# Redesigning a minibinder against a polymerase nucleotidyl transferase domain

The target is a polymerase nucleotidyl transferase domain-containing protein from the Bacteroidota/Chlorobiota group.

Target sequence: MSTKDEILSQLQQVKPVLVSEYGLKRIGLFGSFARNEQNNESDIDIIIEIAEPNFSSFAGTLILLEKVLGKKVDLVRKHSKMRKSLVDRIEKEVIYV

Starting binder sequence: SEEEEKERLKKYRDEFIFVFKRFRDRVQKKLRETERRDDEEAKRAIFQLKEIIEFIDEAIKNPPSFSPRTFDELFDIVLEAMMDVVQ

Folding the sequences together gives this model.
Amino acid sequence: MSTKDEILSQLQQVKPVLVSEYGLKRIGLFGSFARNEQNNESDIDIIIEIAEPNFSSFAGTLILLEKVLGKKVDLVRKHSKMRKSLVDRIEKEVIYV
Amino acid sequence: SEEEEKERLKKYRDEFIFVFKRFRDRVQKKLRETERRDDEEAKRAIFQLKEIIEFIDEAIKNPPSFSPRTFDELFDIVLEAMMDVVQ
């Protein structure tokens, strides 16, 4: 089972590729893995910001993240229409790399 | 060339199906969690979650005519709907 620190290290390593290929601005881990509450069925919760978001940048980021992490990823893209309560909950626990 | 464009459009279709299946998994997980509750808010959320799953399933079964803009439009619709009920 992957740990929080292992995932954060993998995110740090892949971040430059995501920046150059998909315009990534920020990437953070949240959810059960960030809280060390994951189990064997937990998906990895990741939040991103992309400079010029579109479907291709989202899809490419998701595909590469799942390949690198070897687990399903619940990918959230931060955007202006997100509910404030959700943003606040994520920001309380998110760990950006 | 036409062959390069056909390959690019096939890639978009495959990526669309992949992403929407991941969205479906997320909505399905939230549905199972919400079905453990019996209050009126849960009942309303269950109905909305099932509607999103049906929309996703139809989009996967009948993907739109392939252009990047059509995929962006469907992506935004599903993302917006998920914000209302999954989060």

Every structure and outcome here comes from computational prediction, not from laboratory measurement.

## Trial 1: D72V

D72V sends predicted affinity down. In the starting design, our first baseline, D72 on the binder's third helix hydrogen-bonds to the backbone of target F55. Valine's side chain cannot make that bond, which may explain the loss, although the variant has no reliable pose to inspect. D72 stays.

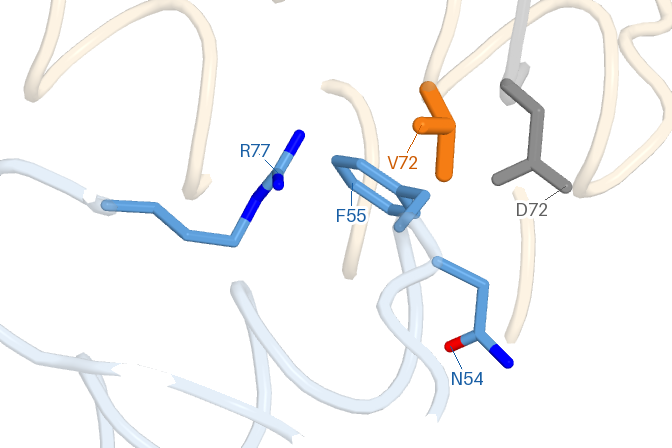
D72V laid onto the earlier pose near target N54, F55 and R77, with the old side chain gray, the new one orange and target residues blue. Throughout, dashed lines are the polar contacts of just the one model drawn; the text counts only contacts that most of the models share.

## Trial 2: L79E

L79E greatly improves predicted binding relative to the baseline. The leucine, also on the third helix, only grazes target R77, whereas glutamate forms a salt bridge with it. Binder E80 gains packing against target K81 as well. The likely benefit is that a poorly used hydrophobic side chain gives way to a complementary charge. This becomes the baseline.

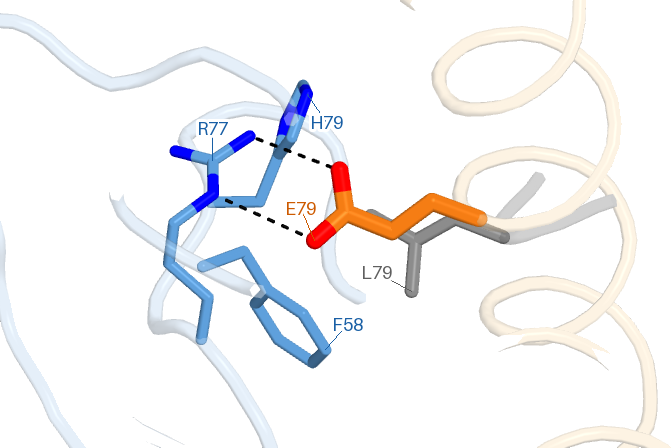
L79E beside target F58, R77 and H79.

## Trial 3: M83E

M83E gives a worse predicted binder. Methionine on the third helix packs against target H79 and M82; glutamate leaves them for target L86. Binder D84 trades its backbone hydrogen bond to target R83 for a salt bridge, while binder E80 loses its hold on target K81. The site seems to prefer a flexible nonpolar chain to a carboxylate, and M83 is kept.

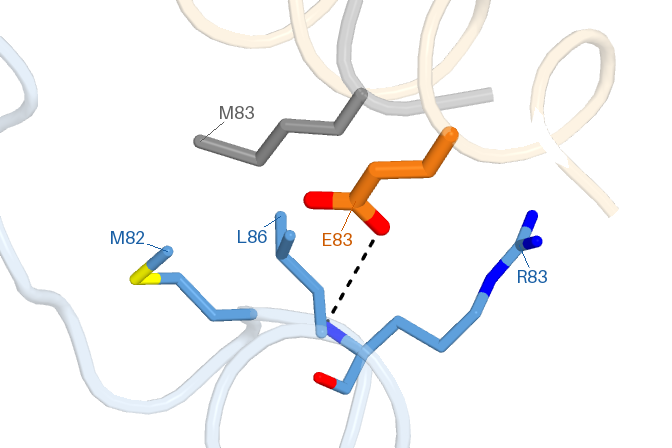
M83E near target M82, R83 and L86, with the old binder laid onto the new pose.

## Trial 4: F18P

With F18P, the binder is expected to bind far less tightly. F18 extends from the first helix onto target L62 and I63. Proline removes that broad hydrophobic surface and lacks the amide hydrogen a helix needs. Either could be responsible, and the variant's placement is too uncertain to say which. The baseline stands.

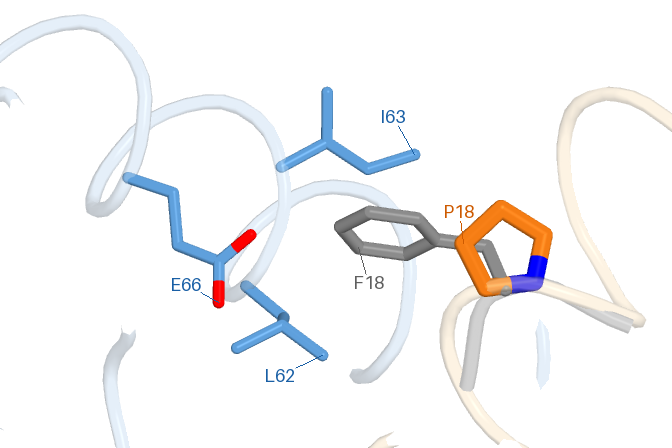
F18P near target L62, I63 and E66.

## Trial 5: F75L

Predicted affinity falls sharply with F75L. Leucine on the third helix still packs against target F55 and F58, as phenylalanine does. Elsewhere, binder D76 gains a salt bridge to target R77, while binder E15 and E80 lose packing on target I63 and K81, respectively. These shifts hardly explain so large a drop; perhaps the flat phenyl ring fits its aromatic neighbors particularly well. F75 stays.

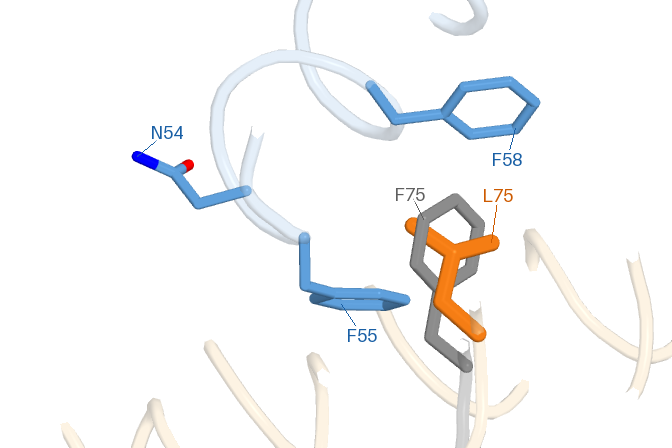
F75L beside target N54, F55 and F58.

## Trial 6: K29R/D84S/Q87L

K29R/D84S/Q87L strengthens predicted binding over the baseline. On the first helix, K29 has no stable partner, but arginine makes salt bridges to target D43 and D74. At the binder's C-terminus, leucine keeps glutamine's contacts with target L86 and R89, adding packing on target V76 and a backbone hydrogen bond to target R83.

In exchange, S84 on the third helix only brushes target R83, and binder R26 loosens from target D74 and L75. Charge pairing and hydrophobic burial are both plausible gains, but this trial cannot separate them. All three mutations carry forward.

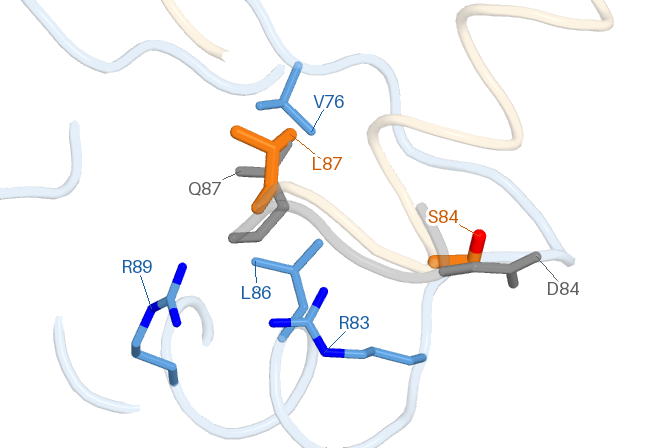
Q87L and D84S with target V76, R83, L86 and R89.

## Trial 7: R26Q/M83D

R26Q/M83D makes a much worse predicted binder. On the first helix, glutamine packs against target D74, which R26 now only skims. M83 in this baseline nestles among target V76, R77, H79 and M82, and aspartate replaces all that with a hydrogen bond to H79. Binder L87 also slips off target L86. The lost packing echoes trial 3, though R26Q may contribute. Neither mutation is kept.

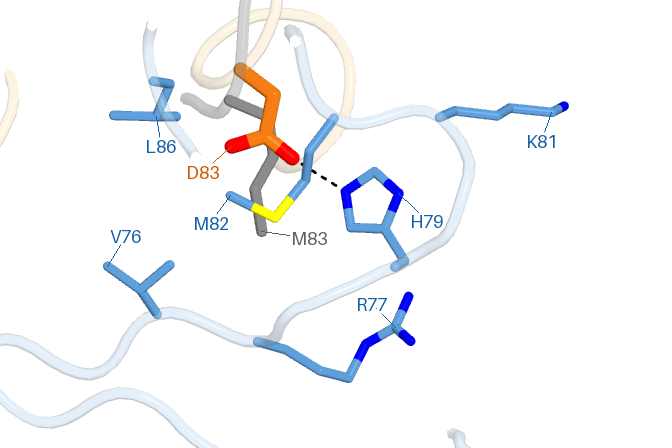
M83D among target V76, R77, H79, M82 and L86.

## Trial 8: R29T/E79Q/M83V

With R29T/E79Q/M83V, binding is expected to be far weaker. Threonine loses R29's salt bridges to target D43 and D74. Glutamine packs on target R77 and hydrogen-bonds to its backbone, but lacks E79's charge. Valine contacts target V76 and L86 while giving up methionine's reach to R77, H79 and M82. Any of these losses could matter, and the baseline is unchanged.

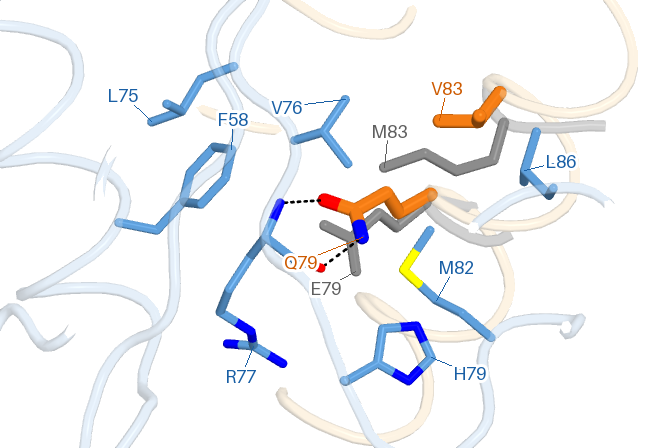
M83V and E79Q near target V76, R77, H79, M82 and L86, with the old binder laid onto the new pose.

## Trial 9: F23I/R26K/D72G

Computed affinity drops steeply with F23I/R26K/D72G. F23 on the first helix packs against target F58, but isoleucine finds no lasting contact. Glycine loses D72's hydrogen bond to target F55 and may also destabilize its own helix. Lysine gains packing on target D74 and a hydrogen bond to the target L75 backbone, apparently too little to compensate. The set is discarded.

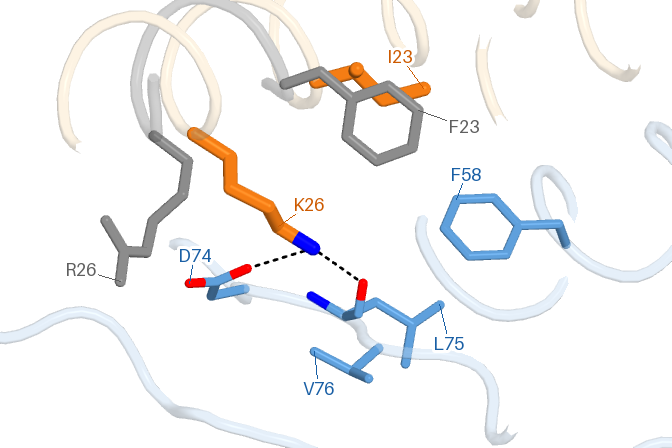
R26K and F23I near target F58, D74, L75 and V76.

## Trial 10: R22Q/R26M

R22Q/R26M greatly weakens predicted binding relative to the baseline. R22 on the first helix packs on target L62 and forms a salt bridge with target E66, despite lying near the like charge of target K72. Glutamine keeps the L62 packing but offers E66 only a hydrogen bond. Methionine packs against target D74 without complementing its charge. Removing positive charge near these acids probably costs more than relieving the repulsion gains, so both arginines stay.

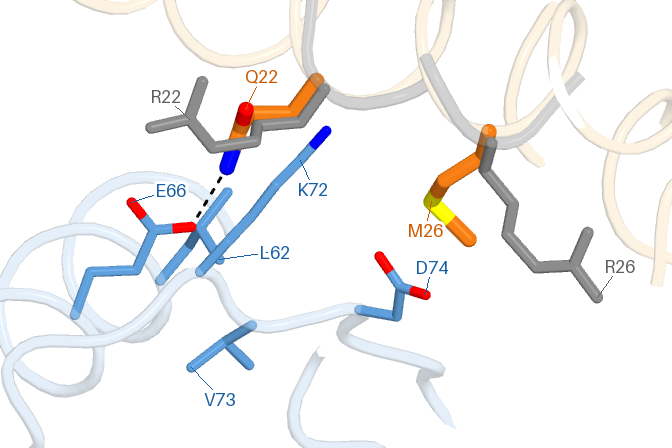
R22Q and R26M with target L62, E66, K72 and D74.

## Trial 11: F16S/L87Q

F16S/L87Q yields a far poorer predicted binder. F16 on the first helix packs against target F55, which the small, polar serine scarcely reaches. Glutamine at the terminus loses leucine's packing on target V76 and L86, along with the backbone hydrogen bonds to target R83 and R89. Hydrophobic contact disappears at separate sites, so the blame cannot be assigned to one. The baseline holds.

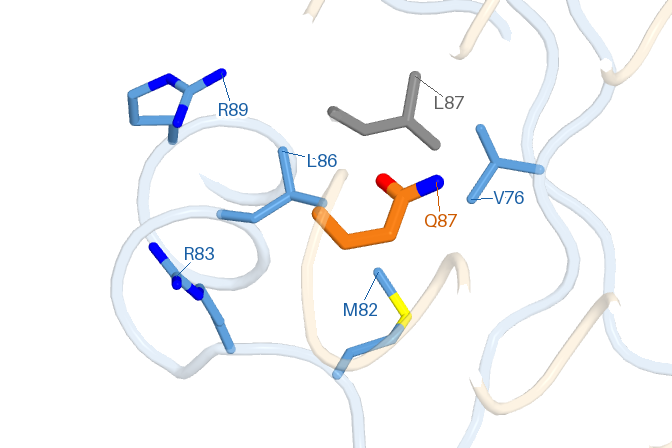
L87Q near target V76, R83, L86 and R89.

## Trial 12: L87Q

With L87Q alone, the binder is expected to bind less tightly. Glutamine again makes only glancing contacts, here with target R83, L86 and R89. This isolates a contribution from leucine, probably nonpolar packing that also holds the terminal backbone in place. The drop is smaller than in trial 11, suggesting that F16S carries its own cost. L87 is retained.

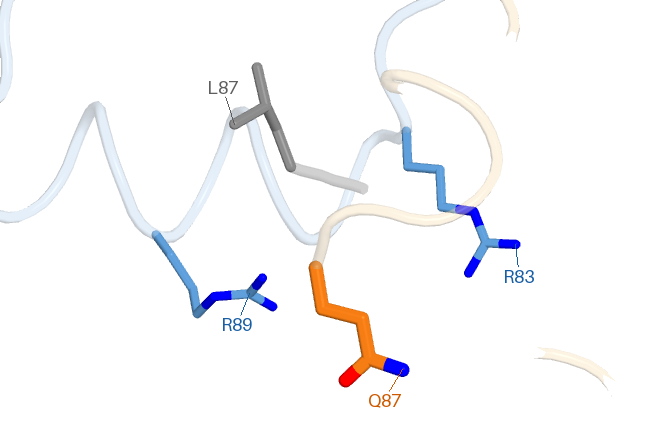
L87Q near target R83 and R89, with the old binder laid onto the new pose.

## Trial 13: F75H

F75H takes predicted affinity a long way down. Histidine keeps contact with target F58 but exchanges target F55 for V76. Binder F71 picks up packing on target F55, while binder E80 loses its salt bridge to target K81. A smaller, more polar ring seems unable to stand in for phenylalanine, so aromaticity alone is probably not enough. F75 remains.

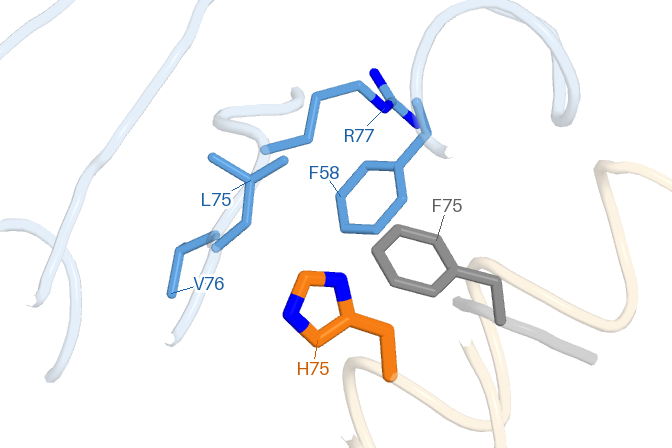
F75H near target F58, V76 and R77, with the old binder laid onto the new pose.

## Trial 14: R26K/D72A/E79S

R26K/D72A/E79S leaves predicted binding much weaker than the baseline's. No dependable pose emerges, so we can only reason from the old contacts. Alanine cannot reproduce D72's hydrogen bond to target F55, and serine cannot supply E79's salt bridge to target R77. Lysine preserves the charge of R26, which has little contact to lose. The missing carboxylates are the likelier cause, and nothing carries forward.

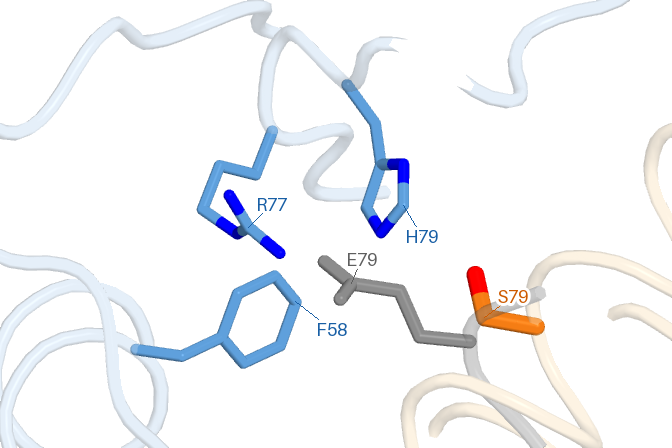
E79S laid onto the earlier pose near target F58, R77 and H79.

## Trial 15: E15D/D72E

E15D/D72E gives a better predicted binder. Both mutations preserve charge while changing reach. On the first helix, the shorter D15 still packs on target F55 and A59 but leaves I63. The longer E72 keeps the hydrogen bond to the target F55 backbone and adds packing on target N54 and F55. That closer fit is an attractive explanation, although neither mutation is tested alone. The pair joins the baseline.

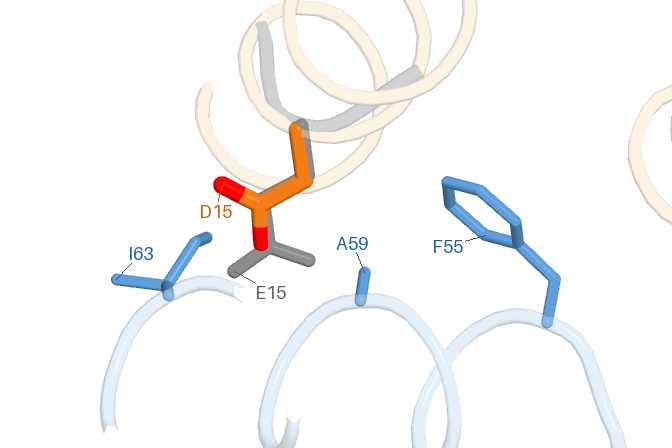
E15D beside target F55, A59 and I63.

## Trial 16: Y12M/F75Y

With Y12M/F75Y, the binder is expected to hold the target less tightly. Y12 on the first helix packs against target F55, whereas methionine only brushes target F55 and S56. Y75 keeps phenylalanine's contacts with target F55 and F58, but binder L87 loses its backbone hydrogen bonds to target R83 and R89. The lost ring at 12 or the added hydroxyl at 75 could be responsible. Neither is adopted.

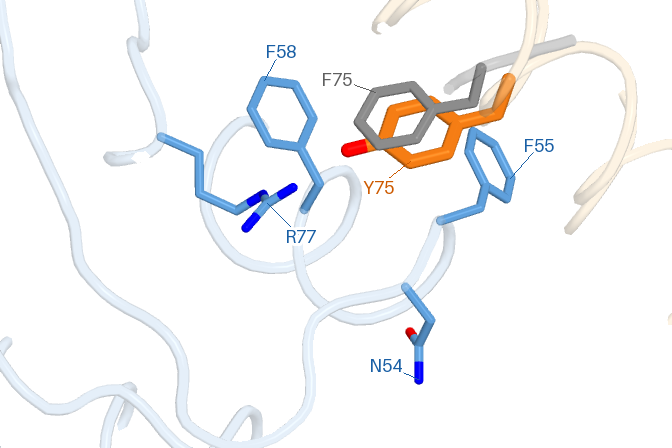
F75Y among target N54, F55, F58 and R77.

## Trial 17: M83E

M83E lowers predicted affinity on this baseline too. Glutamate packs against and hydrogen-bonds to target H79, but gives up packing on target V76, R77 and M82 and a backbone hydrogen bond with target R83. As in trial 3, binder E80 loses its salt bridge to target K81. Even among basic target residues, methionine's packing appears more valuable than an added acid. M83 stays.

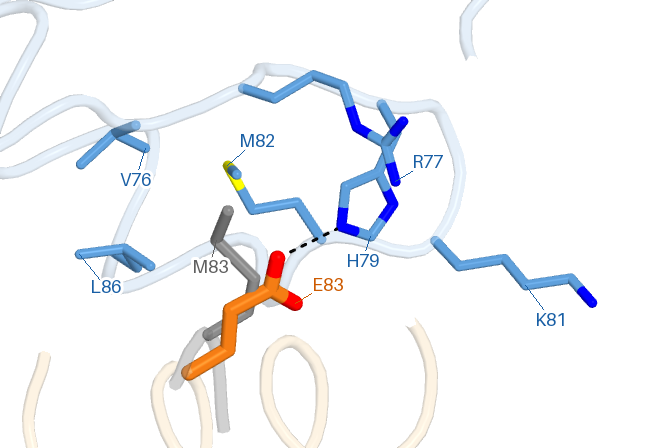
M83E among target V76, R77, H79, K81 and M82.

## Trial 18: D25E/F75Y

D25E/F75Y markedly weakens predicted binding against the baseline. Glutamate on the first helix preserves D25's salt bridge to target K72, and tyrosine still packs on target F55 and F58. Only binder L87's backbone hydrogen bond to target R89 is lost, so the contacts do not account for the size of the drop. F75Y is suspect because it also appears in trial 16, but it is never isolated. The baseline is kept.

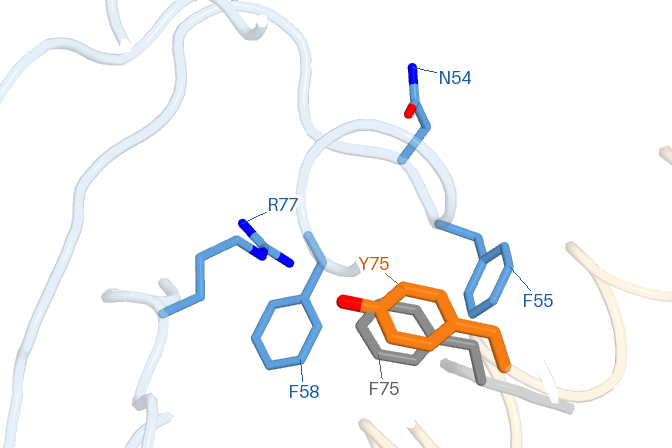
F75Y beside target N54, F55, F58 and R77.

## What the target wants from a binder

The best design comes from trial 15 and carries E15D/K29R/D72E/L79E/D84S/Q87L. It has a confidently modelled interface and is predicted to bind far better than the starting design.

Final binder sequence: SEEEEKERLKKYRDDFIFVFKRFRDRVQRKLRETERRDDEEAKRAIFQLKEIIEFIDEAIKNPPSFSPRTFEELFDIVEEAMMSVVL

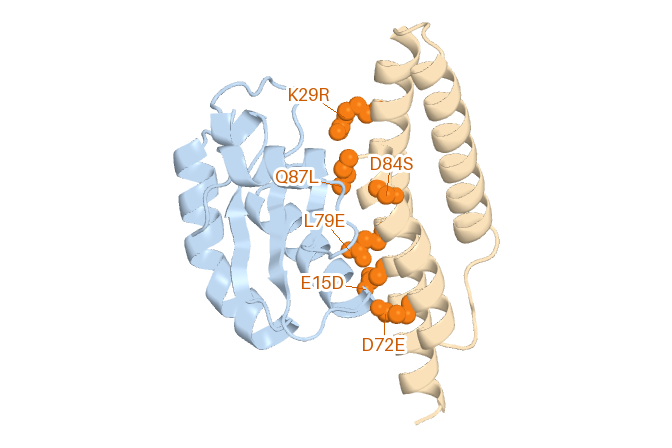
The final complex, with the target pale blue, the binder pale orange and the side chains that differ from the start as orange spheres.

The predictions favor a hydrophobic face against the target's F55–I63 helix. Binder Y12, F16, V19, F23 and F75 gather around target F55 and F58, while binder F18 covers target L62 and I63. Position 75 is particularly selective, preferring phenylalanine to leucine, histidine and possibly tyrosine. At the edge of this patch, binder position 72 favors an acid that can hydrogen-bond to the target F55 backbone.

A second patch, around target V76, M82 and L86, favors methionine at binder position 83 and leucine at 87. Around both patches, the models favor matched charges. Binder R22 pairs with target E66, and binder R26 and R29 with target D74, R29 also reaching target D43. Binder D25, E79 and E80 meet target K72, R77 and K81, respectively. Of these pairings, only E79 is supported by a single mutation.

The predictions argue against proline at binder position 18, smaller or more polar replacements for the interface aromatics, acids at 83, glutamine at 87, and removing the carboxylates at 72 and 79.